Scientist: A leucine on one of the target's helices sits against two rings from the binder, a histidine and a phenylalanine. The target is a bacterial plasmid stabilization system protein, and the binder is a nanobody.

The target sequence is MAYAIEYSPDAVEHLDAMSARDQRRVLDSVERQLSHEPRVETRNRKPMRPNPLAPWELRIGDLRVYYDVMDAPEAVVQVLAVGIMRRNRIWIGGVEFEL

The starting nanobody is QVQLVESGGGLVQPGGSLRLSCVASGFTFSDEDHVFMGWFRQAPGKEREGLSRILVGGGILTSYSDSVKGRFTISRDNAKNTVYLQMNSLKPEDTAVYYCARAERLGSDAGGYDYWGQGTQVTVSS

The predicted pose of the binder on its target:
Amino acid sequence: MAYAIEYSPDAVEHLDAMSARDQRRVLDSVERQLSHEPRVETRNRKPMRPNPLAPWELRIGDLRVYYDVMDAPEAVVQVLAVGIMRRNRIWIGGVEFEL
Amino acid sequence: QVQLVESGGGLVQPGGSLRLSCVASGFTFSDEDHVFMGWFRQAPGKEREGLSRILVGGGILTSYSDSVKGRFTISRDNAKNTVYLQMNSLKPEDTAVYYCARAERLGSDAGGYDYWGQGTQVTVSS
Repeated sequence: MAYAIEYSPDAVEHLDAMSARDQRRVLDSVERQLSHEPRVETRNRKPMRPNPLAPWELRIGDLRVYYDVMDAPEAVVQVLAVGIMRRNRIWIGGVEFEL
Repeated sequence: QVQLVESGGGLVQPGGSLRLSCVASGFTFSDEDHVFMGWFRQAPGKEREGLSRILVGGGILTSYSDSVKGRFTISRDNAKNTVYLQMNSLKPEDTAVYYCARAERLGSDAGGYDYWGQGTQVTVSS
């Protein structure tokens, strides 16, 4: 089953602040890794404990994509936030988050 | 060669609506390169202003400037290689030449856009 990819307004703002290279890394990896089986845990797709960002995390080197998966009414992956791991801290839109 | 051609401009009364089209050639929207298309406008004596952006290869990603949010809607028809701007509740301040443009990154400034159309005039007269 293929999932459509939707980016939230917050995620778009996070992407807007990133370099062109990092934007491409996110867009490519999200399409490649989340279009199919987005709820299958891998080394890079991880379920998250309850937190303010999202139930799932995709890891792309130092980049992090936070997403949710909806099966109804349509199969959709919602990208909710995009951040970067620096010195063991996650930064989203220039703001540090504790997860 | 990449070419972008706008159409659909014209004269309209305040409160009216117009739909602009931008037909692209020289590349396809179904490309996996994650290309962005955007709408800009420029009134005489003013800087070119970014209005809206859309991802044309991949998922659903759009954004709008505060000046047009809620009144303008960007969309695409990948089969026709075309981007649209639906403009509602038009005001005299919307009078400008409207341009579509292409970029390979998401960004609001015009400097990141590598191809531009020649523009279409929109005039909102009271």

How do they meet?

Colleague: Every structure and binding effect here is a prediction, with no measurement behind it. Numbering runs sequentially along each chain, without an antibody scheme. Your leucine is target Leu27, and the rings are His34 and Phe36 of the binder's CDR1 loop. His34 also hydrogen-bonds to target Asp28. In CDR2, Ile60 pairs its backbone with the target strand at Ile5 and Tyr7, Leu61 rests on target Tyr7 and Val12, and Arg53 forms a salt bridge with target Asp16. CDR3 contributes Arg105 and Leu106.

Scientist: Would mutating binder histidine 34 to tryptophan mature affinity?

Colleague: No, it is predicted to erode affinity severely. His34 lies against target Leu27 and Asp28 and hydrogen-bonds to the latter, whereas the tryptophan variant has no reliable bound arrangement. The double ring may be too large to fit as histidine does.

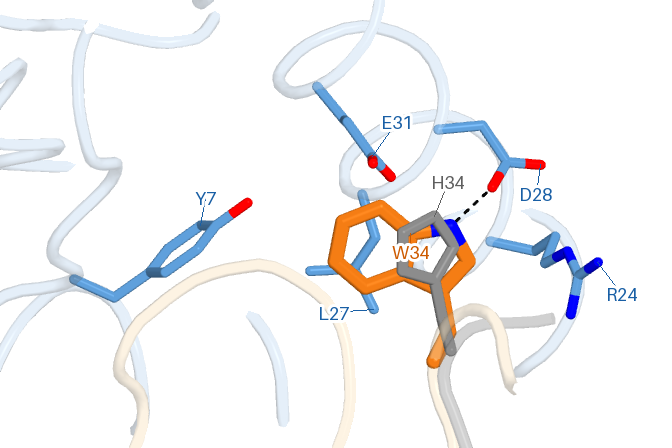
Binder histidine 34 to tryptophan, with the old side chain gray, the new one orange, and target residues including Arg24, Leu27 and Asp28 blue. Only one of the repeated predictions is pictured each time, with dashes for its possible hydrogen bonds; some don't hold up in repeat predictions, and the text doesn't count them.

Scientist: Take binder glycine 58 to serine. Does binding drop?

Colleague: Yes, predicted binding drops steeply. Gly58 in CDR2 only grazes target Glu31, and with serine the nanobody cannot be placed with confidence. So faint a contact hardly explains the loss; the loop may need glycine's backbone freedom.

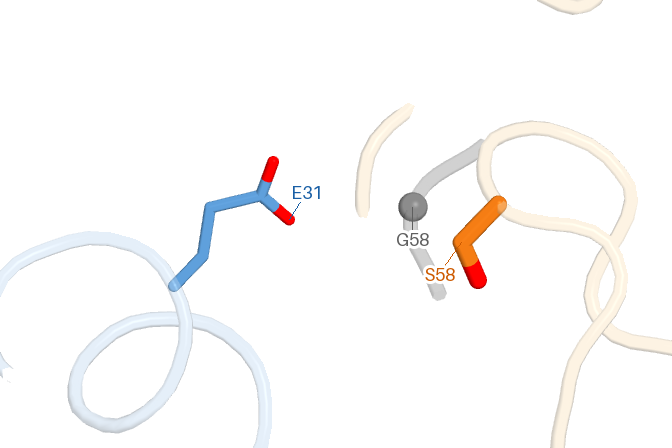
Binder glycine 58 to serine, laid onto the earlier design's pose, with target Glu31.

Scientist: How does binder histidine 34 to tryptophan, together with isoleucine 60 to aspartate, change affinity?

Colleague: It is expected to lower it greatly. Originally His34 bonds to target Asp28, while Ile60 pairs with the target strand and leans on Glu6. The variant's placement is uncertain. Aspartate might repel Glu6, but tryptophan alone already does great harm, so the second mutation's share is unknown.

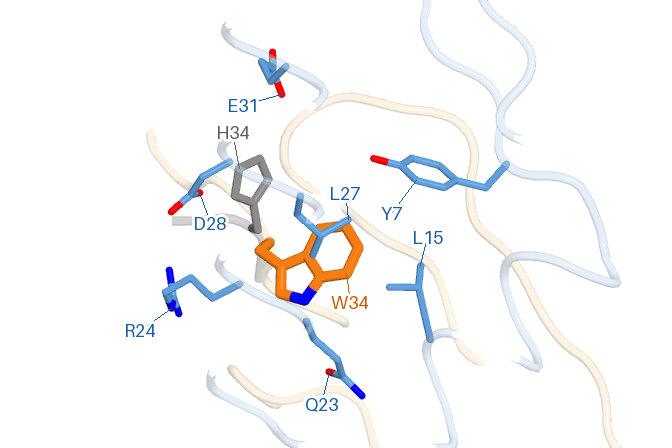
Binder histidine 34 to tryptophan in the double variant, laid onto the earlier design's pose, with target Arg24, Leu27 and Asp28.

Scientist: Would binder leucine 55 to histidine count as affinity maturation?

Colleague: No, computed affinity declines. Leu55 in CDR2 has no persistent target contact in the starting design, and the histidine variant yields no trustworthy complex, so the contacts leave this result unexplained.

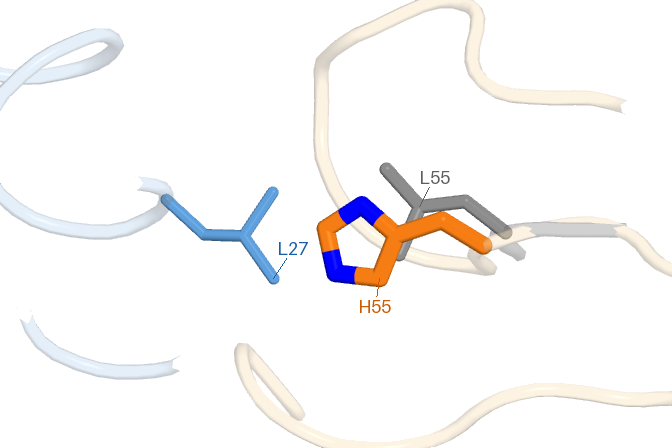
Binder leucine 55 to histidine, with target Leu27.

Scientist: Judge binder leucine 61 to phenylalanine. Does binding fall?

Colleague: Yes, modelled binding falls. Leu61 nestles against target Tyr7 and Val12, between strand and helix, and with phenylalanine no clear binding mode emerges. Both side chains are hydrophobic, which suggests that size and shape matter here.

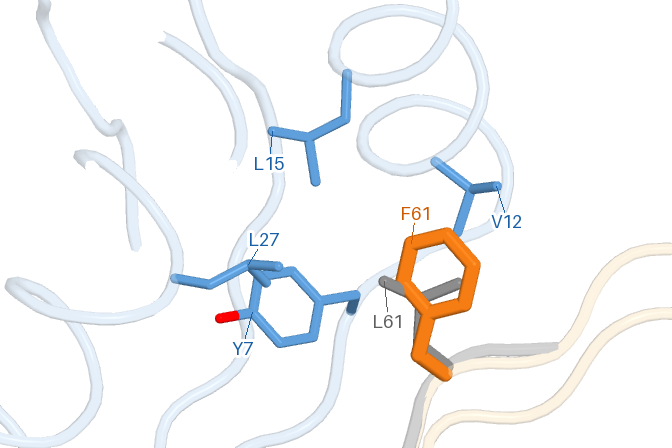
Binder leucine 61 to phenylalanine, with target Tyr7, Val12, Leu15 and Leu27.

Scientist: What does binder arginine 105 to leucine do to affinity?

Colleague: The prediction is that it lowers it. Arg105 touches target Ala20 and hydrogen-bonds to the backbone of target Met18, in a loop. The leucine variant has no dependable placement. This spot may prefer a long, polar side chain to a shorter, greasy one.

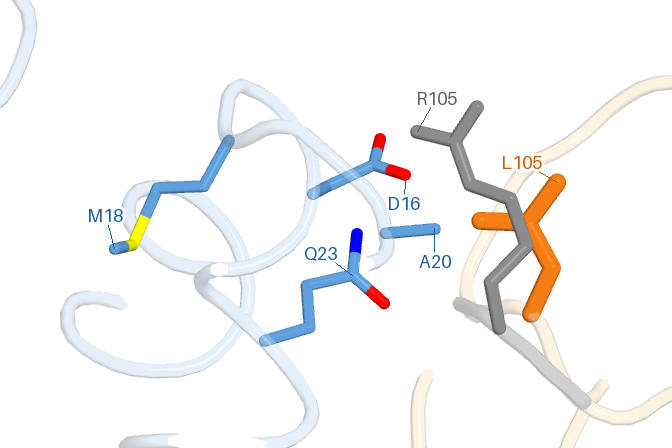
Binder arginine 105 to leucine, with target Asp16, Met18, Ala20 and Gln23.

Scientist: Is binder aspartate 33 to arginine an affinity-maturing mutation?

Colleague: Yes, predicted affinity rises greatly, and this variant replaces the start as the running best. Asp33 in CDR1 makes no lasting target contact, but Arg33 lies against target Glu31, and binder Leu55 now meets target Leu27. That helix carries both Asp28 and Glu31, so exchanging a negative charge for a long, positive side chain plausibly suits it.

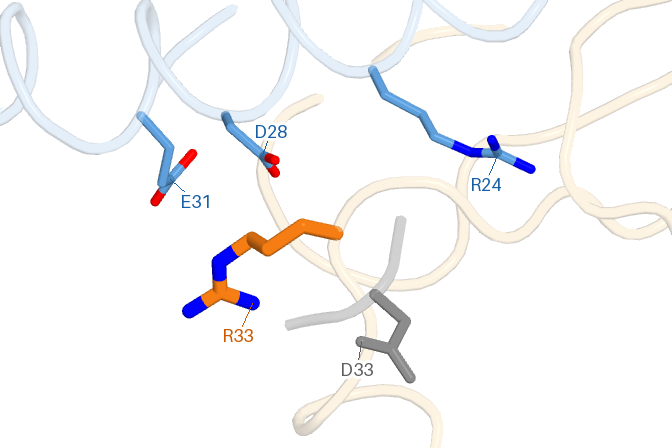
Binder aspartate 33 to arginine, with target Arg24, Asp28 and Glu31.

Scientist: With Arg33 carried forward, consider binder arginine 105 to isoleucine. Does binding drop?

Colleague: Yes, computed binding drops sharply. In the running best, Arg105 simply rests on target Ala20, without the Met18 hydrogen bond, and isoleucine rests there too. The contacts therefore don't account for the loss, though both hydrophobic replacements hint that arginine's reach or charge matters.

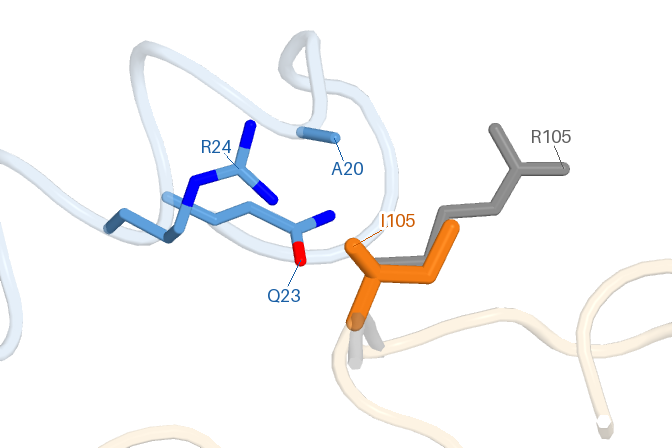
Binder arginine 105 to isoleucine, with target Ala20, Gln23 and Arg24.

Scientist: How do binder glycine 58 to methionine and glycine 59 to tyrosine together change affinity?

Colleague: They are predicted to lower it a great deal. Both glycines brush target Glu31, and Gly59 also skims target Ile5. With two bulky replacements, no convincing complex appears. Crowding is plausible, but even serine is poorly tolerated at 58, so tyrosine can't be singled out.

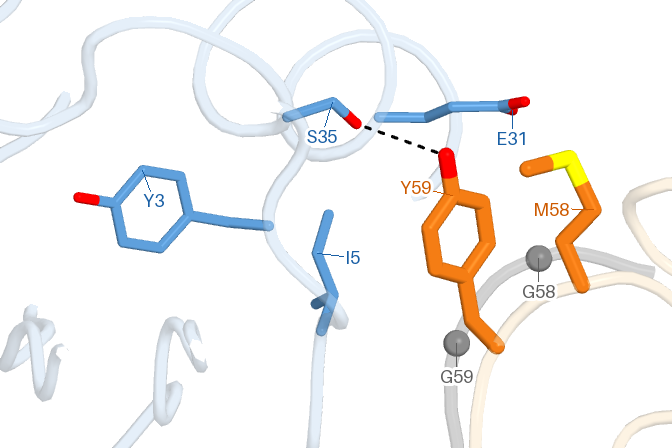
Binder glycine 58 to methionine and glycine 59 to tyrosine, with target Tyr3, Ile5, Glu31 and Ser35.

Scientist: Would binder leucine 106 to tyrosine mature affinity?

Colleague: No, modelled affinity erodes badly. Leu106 fits against Val12, Leu15 and Asp16 on a target helix, and its backbone hydrogen-bonds to target Gln23. With tyrosine, the bound position is unresolved. A longer, rigid ring with a polar tip probably fits this largely hydrophobic patch poorly.

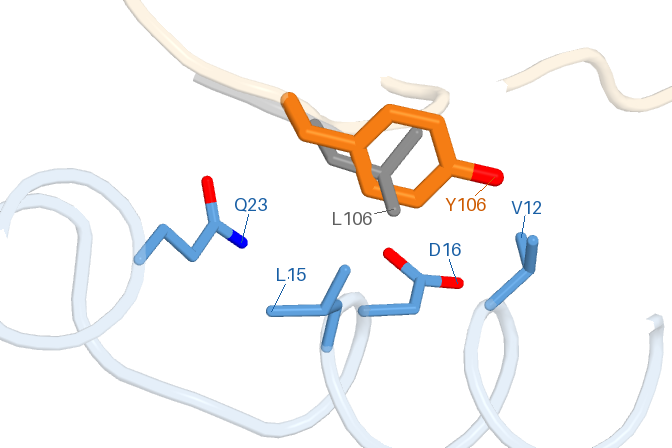
Binder leucine 106 to tyrosine, with target Val12, Leu15, Asp16 and Gln23.

Scientist: Judge binder histidine 34 to glutamine. Does binding weaken?

Colleague: Yes, it is expected to weaken. In the running best, His34 touches target Arg24 and hydrogen-bonds to target Asp28. Glutamine contacts target Arg24 and Leu27 and hydrogen-bonds to both the side chain and backbone of Arg24. Those new bonds apparently fail to make up for the ring and its link to Asp28.

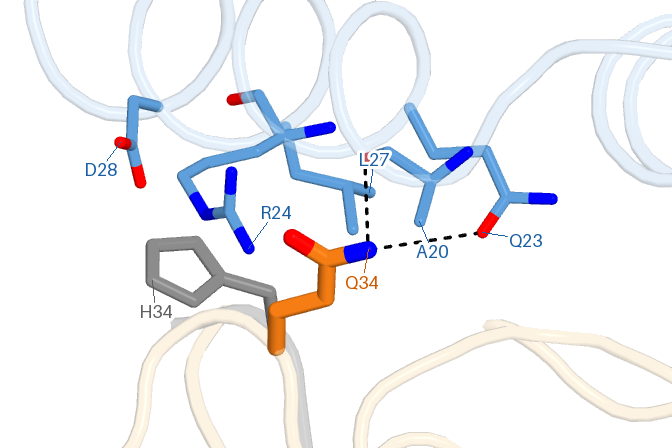
Binder histidine 34 to glutamine, with target Arg24, Leu27 and Asp28.

Scientist: How does binder histidine 34 to lysine affect affinity?

Colleague: It lowers predicted affinity steeply. In place of histidine's hydrogen bond, lysine forms salt bridges with target Asp28 and Glu31. It also lies along target Leu27 and Glu31 and bonds through its backbone to target Arg24. However, binder Arg33 loses its contact with Glu31. The neighbouring positive charges may compete for one partner, so extra salt bridges need not help.

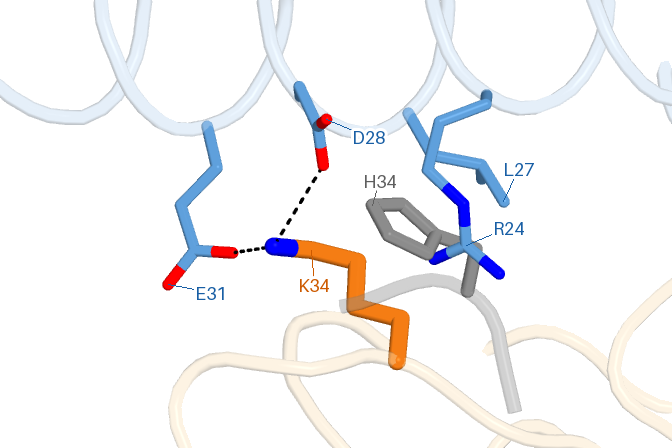
Binder histidine 34 to lysine, with target Arg24, Leu27, Asp28 and Glu31.

Scientist: Would binder leucine 61 to tyrosine, with threonine 62 to valine, be affinity-maturing?

Colleague: No, the computed loss is large. Leu61 sits on target Tyr7 and Val12, while Thr62 only just reaches Val12, and the variant cannot be positioned reliably. As with phenylalanine, an aromatic ring at 61 may fit badly, but the valine could contribute too.

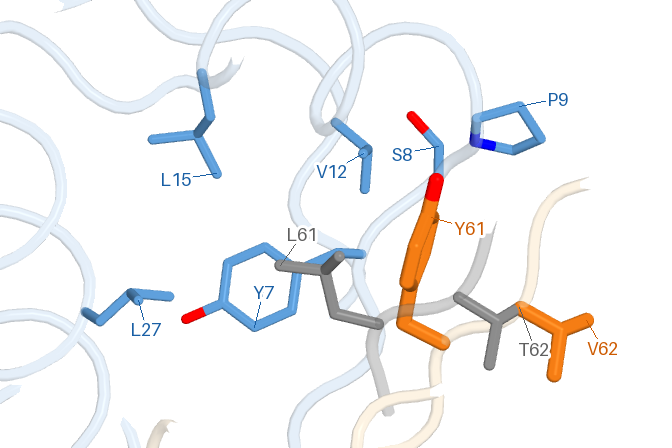
Binder leucine 61 to tyrosine and threonine 62 to valine, with target Tyr7, Pro9, Val12 and Leu15.

Scientist: Take binder leucine 55 to proline. Does binding drop?

Colleague: Yes, predicted binding plunges. Leu55 meets target Leu27 in the running best, and the proline variant has no well-defined complex. Proline shortens the side chain, restricts the backbone and removes a hydrogen-bond donor, so it may distort CDR2.

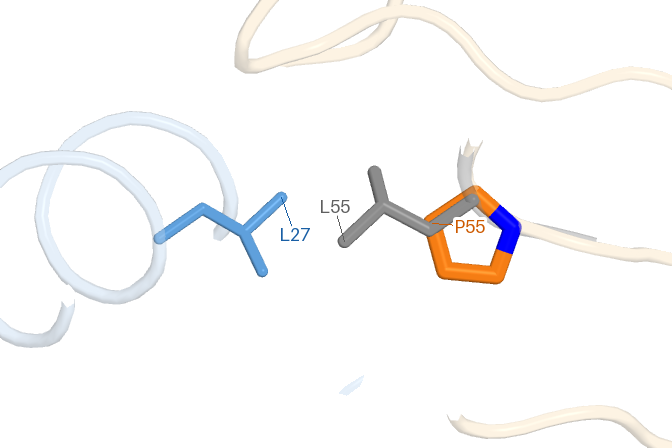
Binder leucine 55 to proline, laid onto the earlier design's pose, with target Leu27.

Scientist: How does binder serine 108 to lysine change affinity?

Colleague: It is expected to raise it, and the variant becomes the running best. Ser108 in CDR3 scarcely reaches target Asp16. Lysine lies against that residue and forms a salt bridge with target Glu13. Its length and positive charge seem well matched to this acidic helix face.

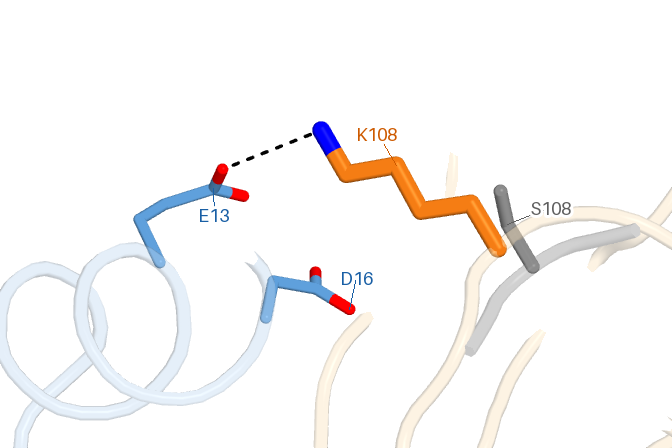
Binder serine 108 to lysine, with target Glu13 and Asp16.

Scientist: Keeping Arg33 and Lys108, would binder arginine 53 to leucine plus glycine 59 to serine mature affinity?

Colleague: Yes, modelled affinity improves, and both mutations join the running best. Arg53's salt bridge with target Asp16 disappears, and leucine makes no consistent target contact. Where Gly59 only skims target Ile5 and Glu31, serine settles against target Ile5 and Tyr7. Binder Arg33 also gains a salt bridge with Glu31. The gains may outweigh the lost bridge, but neither mutation appears alone, so neither can take the credit.

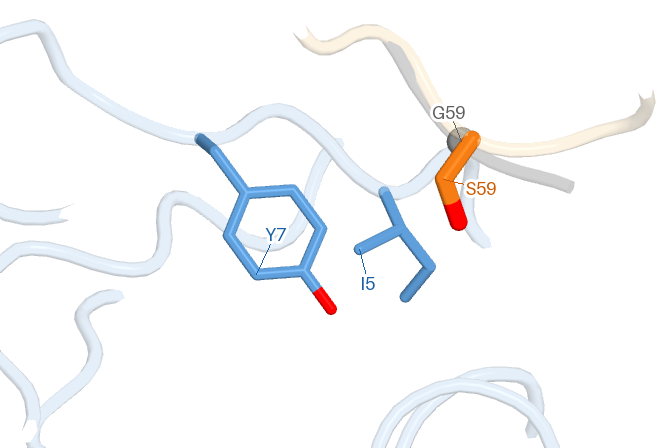
Binder glycine 59 to serine, with target Ile5 and Tyr7.

Scientist: Which design is best overall?

Colleague: The one combining Arg33, Leu53, Ser59 and Lys108. It is predicted to bind far better than the start, and its interface is modelled with confidence.

Its sequence is QVQLVESGGGLVQPGGSLRLSCVASGFTFSDERHVFMGWFRQAPGKEREGLSLILVGGSILTSYSDSVKGRFTISRDNAKNTVYLQMNSLKPEDTAVYYCARAERLGKDAGGYDYWGQGTQVTVSS

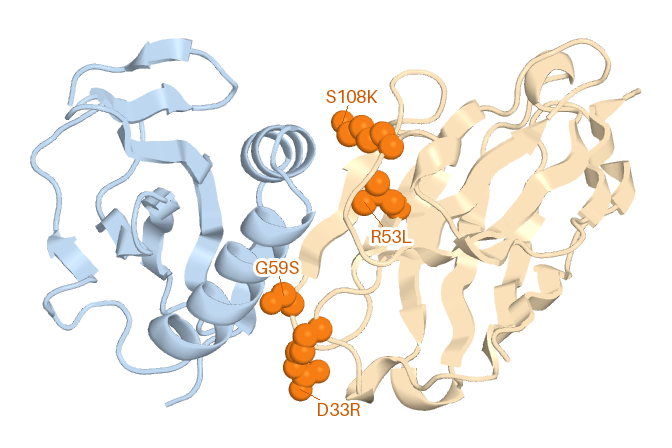
The whole final complex, with the target pale blue, the binder pale orange, and side chains that differ from the start as orange spheres.

Scientist: What does this target want from a binder?

Colleague: The predictions favor closely fitted hydrophobic contacts, with long, positive side chains facing the acidic helices: binder Arg33 at target Glu31, and binder Lys108 at target Glu13 and Asp16. Around target Leu27 they favor the binder's His34, Phe36 and Leu55, with histidine also bonding to target Asp28. Along the target strand, the best design keeps Ile60's backbone pairing, leucine at 61, glycine at 58 and a small serine at 59, alongside leucine at 53. In CDR3, the preference is for arginine at 105, by target Met18 and Ala20, and leucine at 106, by target Asp16 and Gln23.

On the binder, the predictions disfavor aromatic rings at 61 or 106, leucine or isoleucine at 105, histidine or proline at 55, and added bulk at 58. They also disfavor tryptophan, glutamine or lysine at 34, even where the replacement makes new polar contacts.